Researcher: How does an antibody grip a site where greasy helical side chains lie between an exposed loop backbone and a cluster of arginines? That is the problem posed by this ANTAR domain-containing protein from Streptomyces.

The target sequence: MASPAQTGEAERLRQENAQLHRALDSRAVIDQARGMIMALAPCSSGAAWHVLVDVSQHANVKLRDVAHAMVSAGAGQPMPPELQDHLRRAFLRRRSAR

The starting antibody Fv: VH: QVQLQESGPGLVKPSETLSLTCTVSGFSLTGFNIHWVRQAPGKGLEWLGVIVSFDIIDYNTPFTSRLTISVDTSKNQFSLKLSSVTAADTAVYYCARFNNFNPPHWGQGTLVTVSS VL: EIVLTQSPDFQSVTPKEKVTITCRASQSIENYLHWYQQKPDQSPKLLIKHATTLESGIPSRFSGSGSGTDFTLTINSLEAEDAATYYCQQQNDLPATFGQGTKLEIK

The predicted pose of the binder on its target:
């Protein structure tokens, strides 16, 4: 029979594994969203990252959820109008930041 | 496939507004990016600005006060207006489509001369 | 903005010789660099896309190399018709920028 300490360790490892898988999935969708910004117009991958972060901060939406909205828009799901407005403003702020 | 055609007046008087149109075909209706680039006689190429889907418009810094770029998506027509022109604005004006992944598709260019 | 500096500004060359033109970017542009040929009274003609890929219909004597910040256009056996001005262009970020140009003439 597993001891309470051994059962606790197995549960901790399962939680860590689930956390790692979620992190991997989030990175994939964020990378896809960066590529979509680069396809709109010349925008370095670093600048595309900063555009996504800018949208996330100003819309108060998690970065992963911003990226998911962008990828879903590429698949035909309309992007929420508020996120579209934040995207436009974030892209324009890039110009101002120099 | 992608076709871009500039049109405009050819001659513009100093202090007036230069207006150009770029008519485009052969690309996706779900997304667009149209850049304006010019080349003064005997000089290099100069990027003026871009209009992109989601109402994104970005101007090269020296032109922010004089340049307006717009689109009529129902006609696939893109417009450039440059106000308060001088002889320094004499150039061949191009529209083009490009992003990180696609090299430019250029229009043929149209010469605009600023002269009294 | 990303500055592209070409070298040389001008070169007078003998037919059949190898010509090398360089383009240096002020920061990394990965492979988002293109080379153009422009003859008088013509629009720019794409030669090399994405630093190294020869555009369809361009003679194989043209080649491109480099990535990051240092790029090279090579003409391996110059023909008289290659007398023109050559530009590099980056599409890694806005504003899109161009090198100042390199004029090649035939001796």
């Amino acid at each position: 029979m597993a001891s309470p300490a051994q059962t606790g360790e197995a549960e901790r490892l399962r939680q860590e594994n689930a956390q790692l898988h979620r992190a991997l999935d989030s990175r994939a969708v964020i990378d896809q969203a960066r590529g979509m910004i680069m396809a709109l117009a010349p925008c370095s991958s670093g600048a595309a990252w900063h555009v996504l972060v800018d949208v996330s901060q100003h819309a108060n939406v998690k970065l992963r959820d911003v990226a998911h909205a962008m990828v879903s828009a590429g698949a035909g799901q309309p992007m929420p109008p508020e996120l579209q407005d934040h995207l436009r403003r974030a892209f324009l702020r890039r110009r101002s930041a120099r | 496939q992608v076709q871009l055609q500039e049109s405009g007046p050819g001659l513009v008087k100093p202090s007036e507004t230069l207006s150009l149109t770029c008519t485009v075909s052969g690309f996706s209706l779900t997304g667009f990016n149209i850049h304006w680039v010019r080349q003064a006689p005997g000089k290099g190429l100069e990027w003026l600005g871009v209009i992109v889907s989601f109402d994104i418009i970005d101007y090269n810094t020296p032109f922010t006060s004089r340049l307006t770029i717009s689109v009529d998506t129902s006609k696939n027509q893109f417009s450039l207006k440059l106000s308060s022109v001088t002889a320094a604005d004499t150039a061949v004006y191009y529209c083009a489509r490009f992003n990180n992944f696609n090299p430019p598709h250029w229009g043929q260019g149209t010469l605009v001369t600023v002269s009294s | 903005e990303i500055v592209l500096t070409q070298s040389p500004d001008f070169q007078s060359v003998t037919p059949k010789e190898k010509v090398t033109i360089t383009c240096r970017a002020s920061q990394s542009i990965e492979n988002y660099l293109h080379w153009y040929q422009q003859k008088p009274d013509q629009s720019p003609k794409l030669l090399i896309k994405h630093a190294t890929t020869l555009e369809s219909g361009i003679p194989s004597r043209f080649s491109g190399s480099g990535s990051g910040t240092d790029f090279t256009l090579t003409i391996n056996s110059l023909e008289a018709e290659d007398a023109a001005t050559y530009y590099c262009q980056q599409q890694n970020d806005l504003p899109a920028t161009f090198g100042q140009g390199t004029k090649l003439e035939i001796k």

Modeller: All structures and outcomes here are computed predictions, with no experiment to confirm them. HC and LC mark the antibody's heavy and light chain residues, and unprefixed residues belong to the target. Numbering is sequential along each chain, with no antibody scheme. Each mutant is built on and compared with the current lead, initially the starting Fv.

Researcher: What do HC I57T in CDR-H2 and LC N92K in CDR-L3 do together?

Modeller: The mutant ranks lower. In the lead, HC I57 only grazes L92, while LC N92 makes backbone-to-backbone hydrogen bonds with C43 and S44. Lysine could keep such bonds in principle, but the mutant has no reliable pose, so neither substitution can be singled out.

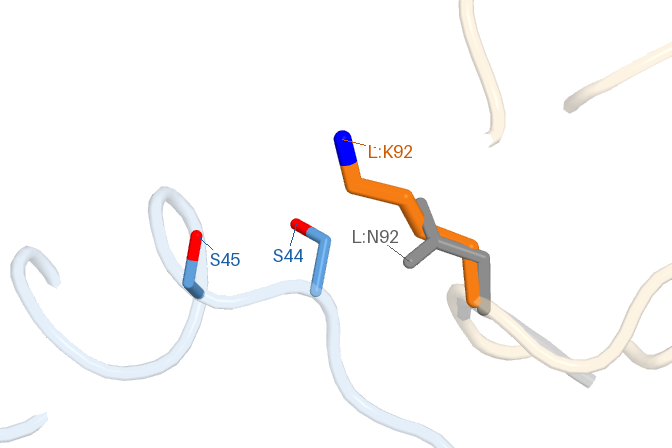
LC N92K near target S44 and S45, overlaid on the lead's pose, with the old side chain gray, the new one orange and the target blue. The close-ups each come from a single predicted structure, whose polar contacts are dashed; the text counts only contacts that most of the models share.

Researcher: And HC V52T in CDR-H2 with HC N100E in CDR-H3?

Modeller: The predicted effect is strongly negative. HC V52 rests against L40, and HC N100 touches M38 and P42 while hydrogen bonding to the C43 backbone. The mutant cannot be placed with confidence. A hydroxyl beside leucine and a charge beside the loop backbone could both be costly.

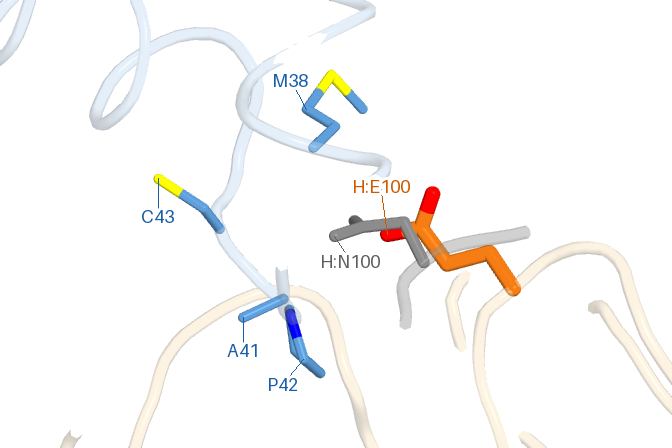
HC N100E overlaid on the lead's pose, with target M38, A41, P42 and C43.

Researcher: What about HC N99F, also in CDR-H3?

Modeller: It ranks lower. The asparagine lies against A39 and A41 and hydrogen bonds to the A39 backbone. A phenyl ring is bulkier and cannot make that bond, which may explain the drop, though the new pose is uncertain.

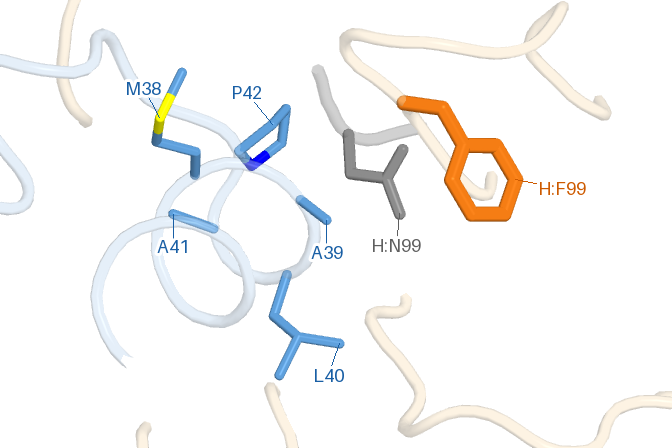
HC N99F beside the target stretch from M38 to P42.

Researcher: How does HC F54N in CDR-H2 fare?

Modeller: It ranks far lower. The phenylalanine packs against L40 and Q84, and with asparagine no dependable pose emerges. A small polar amide probably cannot replace the ring's hydrophobic surface.

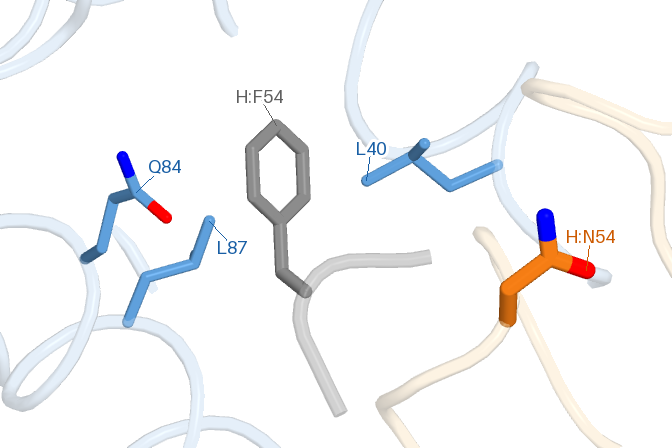
HC F54N overlaid on the lead's pose, with target L40, Q84 and L87.

Researcher: Suppose HC N33D in CDR-H1 is paired with HC F98W in CDR-H3?

Modeller: The predicted effect is negative. HC N33 brushes A39 and L40, and HC F98 sits against P42; the replacements' contacts are unresolved. Either a charge near nonpolar residues or a larger ring beside the proline could be responsible.

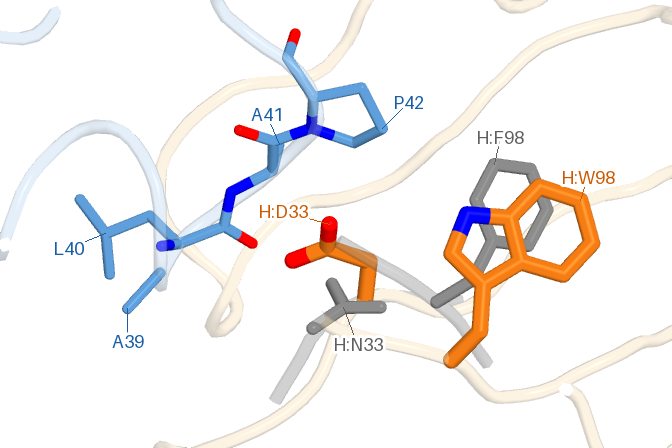
HC N33D and HC F98W overlaid on the lead's pose, with target A39 to P42.

Researcher: What happens with LC L94D in CDR-L3?

Modeller: That mutant ranks far lower. The leucine covers P42, and their backbones share a hydrogen bond. There is no trustworthy pose for aspartate, but burying a carboxylate against proline would likely strip away its water with little in return.

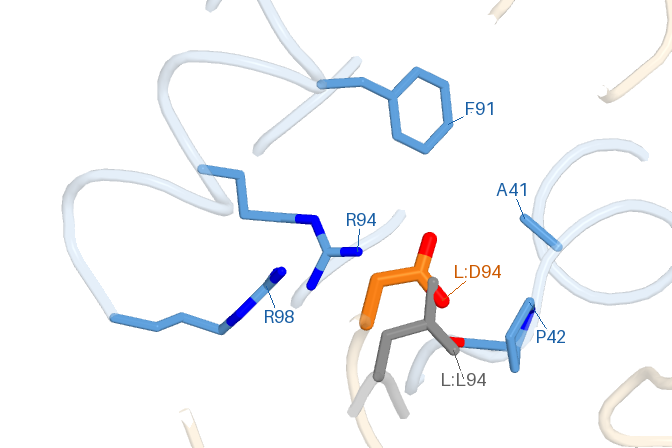
LC L94D with target A41, P42, F91, R94 and R98.

Researcher: And next door, LC D93F?

Modeller: It ranks lower, so the starting Fv remains the current lead. The aspartate forms a salt bridge with R94, which phenylalanine cannot do. With the pose uncertain, lost charge and added bulk are both possible causes.

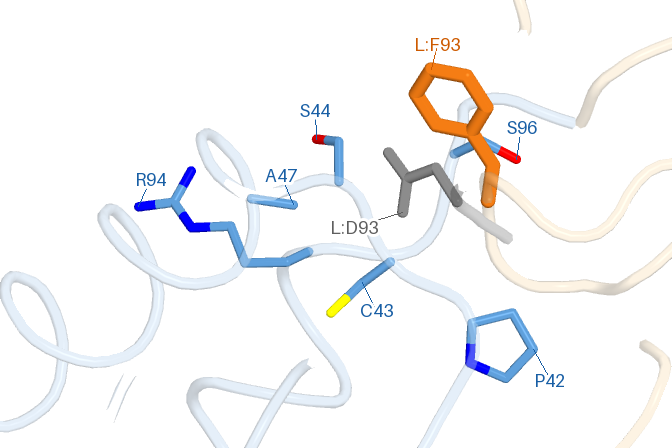
LC D93F with target P42, S44, R94 and S96.

Researcher: What does HC G31L in CDR-H1 do?

Modeller: It ranks higher and becomes the current lead. Glycine has no stable contact, whereas leucine reaches M36, L40 and G74. LC L94 also picks up A41, while HC H35 leaves P42 and HC N99 loses its hydrogen bond to A39. Covering more hydrophobic surface apparently outweighs those losses.

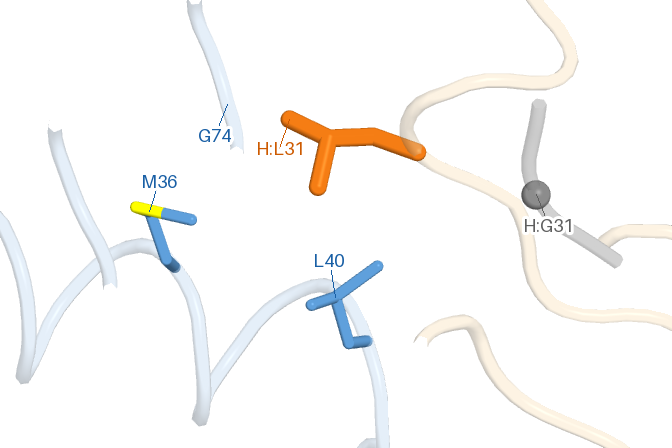
HC G31L with target M36, L40 and G74.

Researcher: How about HC V52L on that background?

Modeller: The ranking is essentially unchanged, so valine stays. Leucine keeps L40 and adds A41 and F91, and hydrogen bonds to the target backbone appear nearby. However, HC L31 loses G74 and LC Y32 loses M38, so gains and losses may cancel.

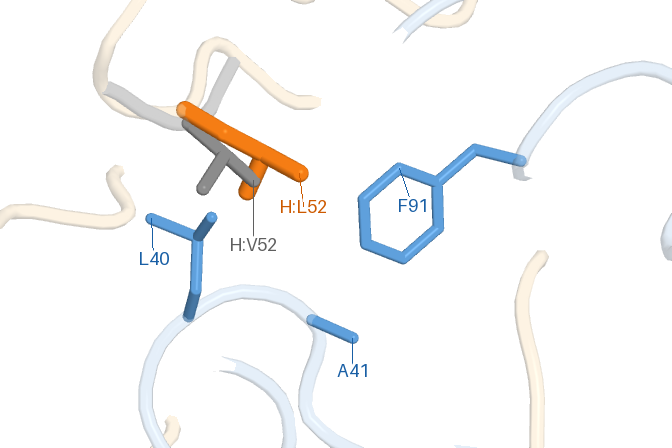
HC V52L with target L40, A41 and F91.

Researcher: What of HC F54M together with LC D93L?

Modeller: The predicted effect is neutral, and neither is kept. In this lead HC F54 contacts A73, M79, Q84 and L87; methionine contacts M70, A73 and M79 and retains the backbone hydrogen bond to Q84. LC L93 trades the salt bridge for packing along R94, R95 and S96. Neither the ring nor the charge seems indispensable, although opposing effects could be hidden.

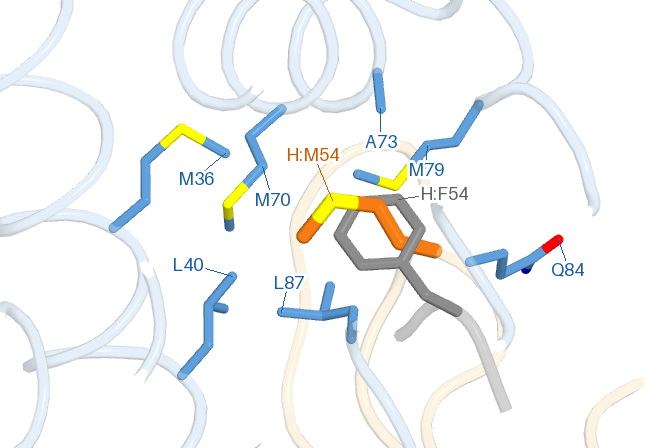
HC F54M with target M70, A73, M79, Q84 and L87.

Researcher: And HC F98V alone?

Modeller: It ranks lower. The phenylalanine only skims P42 here, yet valine leaves the complex without a reliable pose. Direct contacts do not explain this; perhaps the ring supports the shape of CDR-H3.

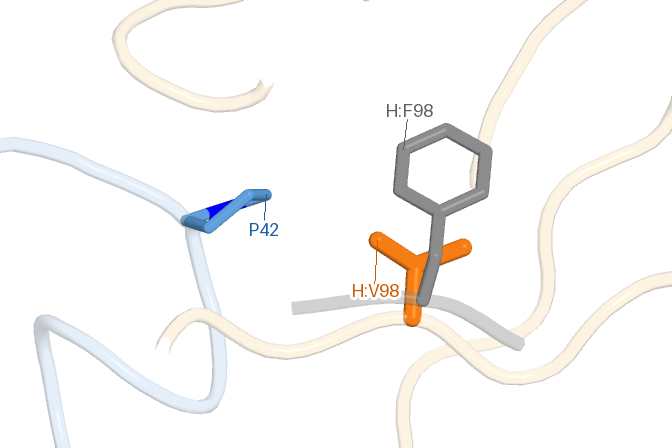
HC F98V beside target P42.

Researcher: Where does LC Q91V in CDR-L3 land?

Modeller: About level with the current lead, which stays. Both side chains lie against P42. HC H35 and HC F98 gain contact with that proline and HC F54 with L40, while LC L94 loses A41. The glutamine amide appears dispensable.

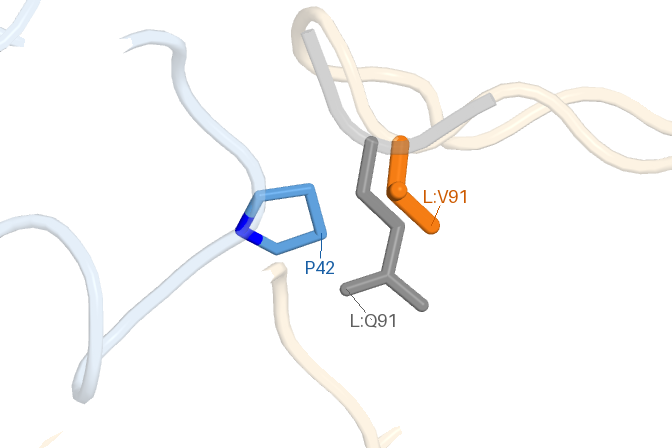
LC Q91V beside target P42.

Researcher: What is the effect of HC N33S?

Modeller: The predicted effect is negative. Serine touches L40 as asparagine does and even adds a hydrogen bond to its backbone, but HC F54 loses L87. That loss may matter, though the contacts offer no clear explanation. An extra hydrogen bond does not guarantee a gain.

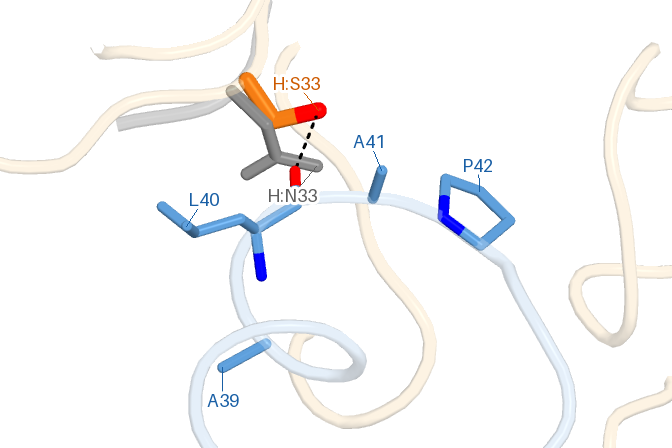
HC N33S with target A39, L40, A41 and P42.

Researcher: How about HC N33G with HC V52M?

Modeller: This mutant ranks far higher, and both substitutions enter the current lead. Glycine largely withdraws from L40, while methionine extends valine's L40 contact to A41 and F91. HC H35 and HC F98 settle against P42 and HC F54 against L40, although contacts with G74 and M38 are lost. Leucine at HC 52 reaches the same residues without benefit, so reach alone is insufficient. Glycine may make room for the flexible methionine, but their contributions are not separated.

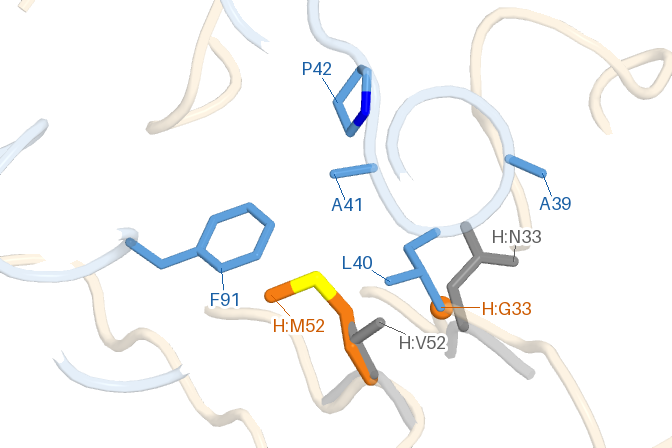
HC V52M and HC N33G with target A39 to P42 and F91.

Researcher: What follows from HC F101I in CDR-H3 plus LC Q91L?

Modeller: The predicted effect is positive, and both are carried forward. HC I101 contacts M38 as well as A39, where phenylalanine meets only A39. LC L91 preserves the P42 packing and the backbone hydrogen bond with C43. Elsewhere, R98 gains a salt bridge from HC D58 and packing from LC P95, while some heavy chain contacts with L40, P42 and R95 disappear. Aliphatic side chains plausibly suit this nonpolar stretch, but the credit belongs to the pair.

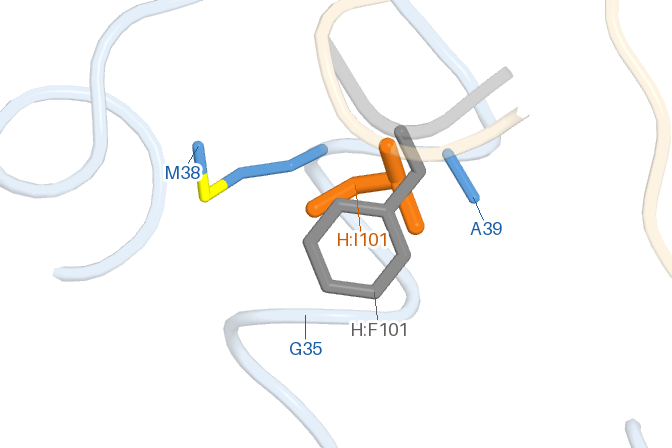
HC F101I with target G35, M38 and A39.

Researcher: And HC I56G in CDR-H2 with LC D93L?

Modeller: The pair ranks lower. HC I56 lies across L87, R88 and F91, whereas glycine scarcely reaches R88. LC D93, now only lightly touching P42 and R94, gives way to a leucine against S96. HC I101 also loses A39, and LC P95 loses R98. Since LC D93L appears in a neutral mutant too, the missing isoleucine is the likelier cause, though unproven.

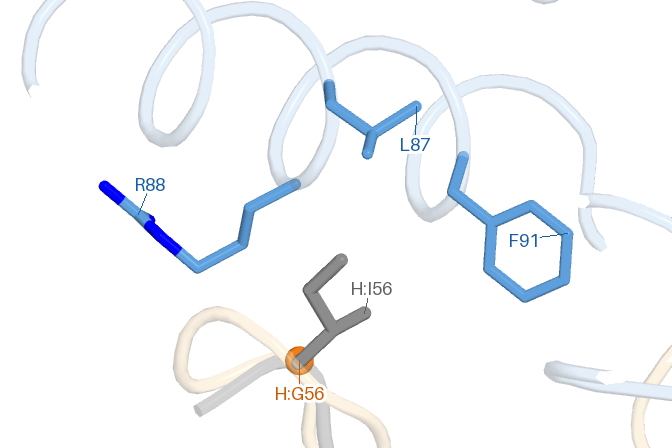
HC I56G with target L87, R88 and F91.

Researcher: What about HC M52I and HC N100I?

Modeller: Together they rank far lower. HC I52 keeps L40 and A41 but falls short of F91, and HC I100 exchanges the hydrogen bond to the C43 backbone for contact with M38. Either loss could matter, and new polar contacts with R95 and R98 evidently do not compensate.

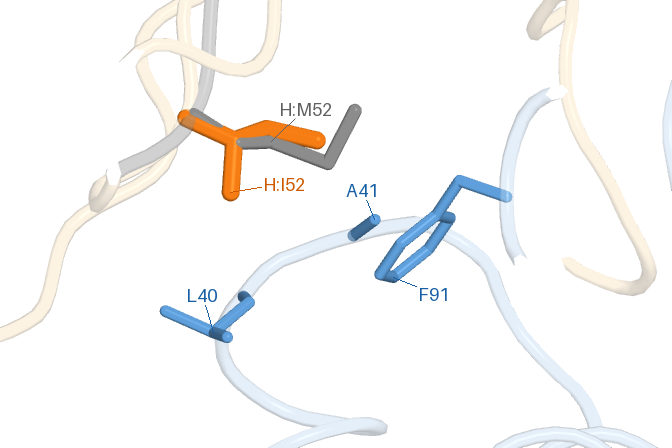
HC M52I with target L40, A41 and F91.

Researcher: How does HC S53F in CDR-H2 do alongside HC N99F?

Modeller: The predicted effect is strongly negative. Serine hardly meets L40, while HC F53 presses against L40 and L87. HC F99 still touches A39 but lacks asparagine's hydrogen bond. HC T30 loses its bond to G74, HC L31 loses M36 and HC M52 loses L40, suggesting that the added bulk displaces well-seated neighbours.

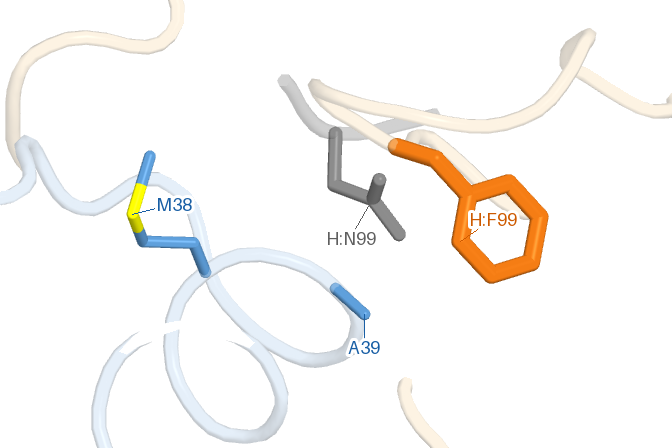
HC N99F with target M38 and A39.

Researcher: Which design is best overall?

Modeller: The one carrying HC G31L, HC N33G, HC V52M, HC F101I and LC Q91L. It ranks far higher than the start, and its interface is predicted with confidence.

Its sequence: VH: QVQLQESGPGLVKPSETLSLTCTVSGFSLTLFGIHWVRQAPGKGLEWLGVIMSFDIIDYNTPFTSRLTISVDTSKNQFSLKLSSVTAADTAVYYCARFNNINPPHWGQGTLVTVSS VL: EIVLTQSPDFQSVTPKEKVTITCRASQSIENYLHWYQQKPDQSPKLLIKHATTLESGIPSRFSGSGSGTDFTLTINSLEAEDAATYYCQQLNDLPATFGQGTKLEIK

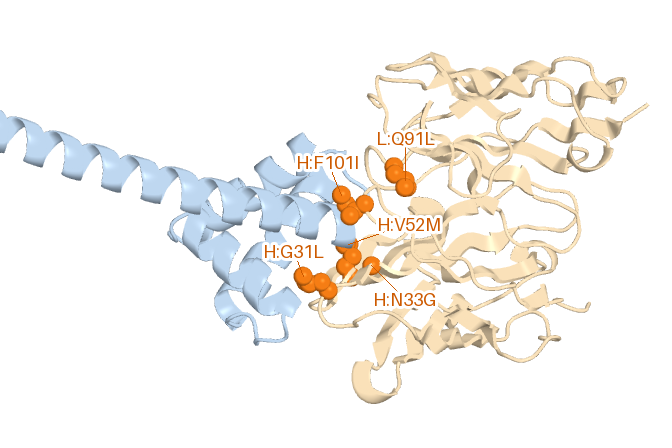
The whole complex, with the target pale blue, the antibody pale orange and side chains that differ from the start as orange spheres.

Researcher: So what does this target want from a binder?

Modeller: The predictions favor hydrophobic cover around L40 and the neighbouring helical surface. That means leucine at HC 31 against M36 and L40, methionine at HC 52 reaching F91 paired with glycine at HC 33, a large nonpolar residue at HC 54, and isoleucine at HC 56. They also favor LC L91 and LC L94 around P42, with HC I101 over M38 and A39.

The preferred polar residues have specific partners. HC N99 and HC N100 offer small amides to the backbone of A39 and C43, the CDR-L3 backbone pairs with C43 and S44, and HC D58 meets R95 and R98.

The predictions argue against putting charge beside P42, making HC 54 small and polar, or shrinking HC 98 to valine. Serine at HC 33 and phenylalanine at HC 99 or LC 93 are also disfavored. On the weaker evidence of paired substitutions, so are adding bulk at HC 53, removing the HC 56 side chain and replacing HC N100.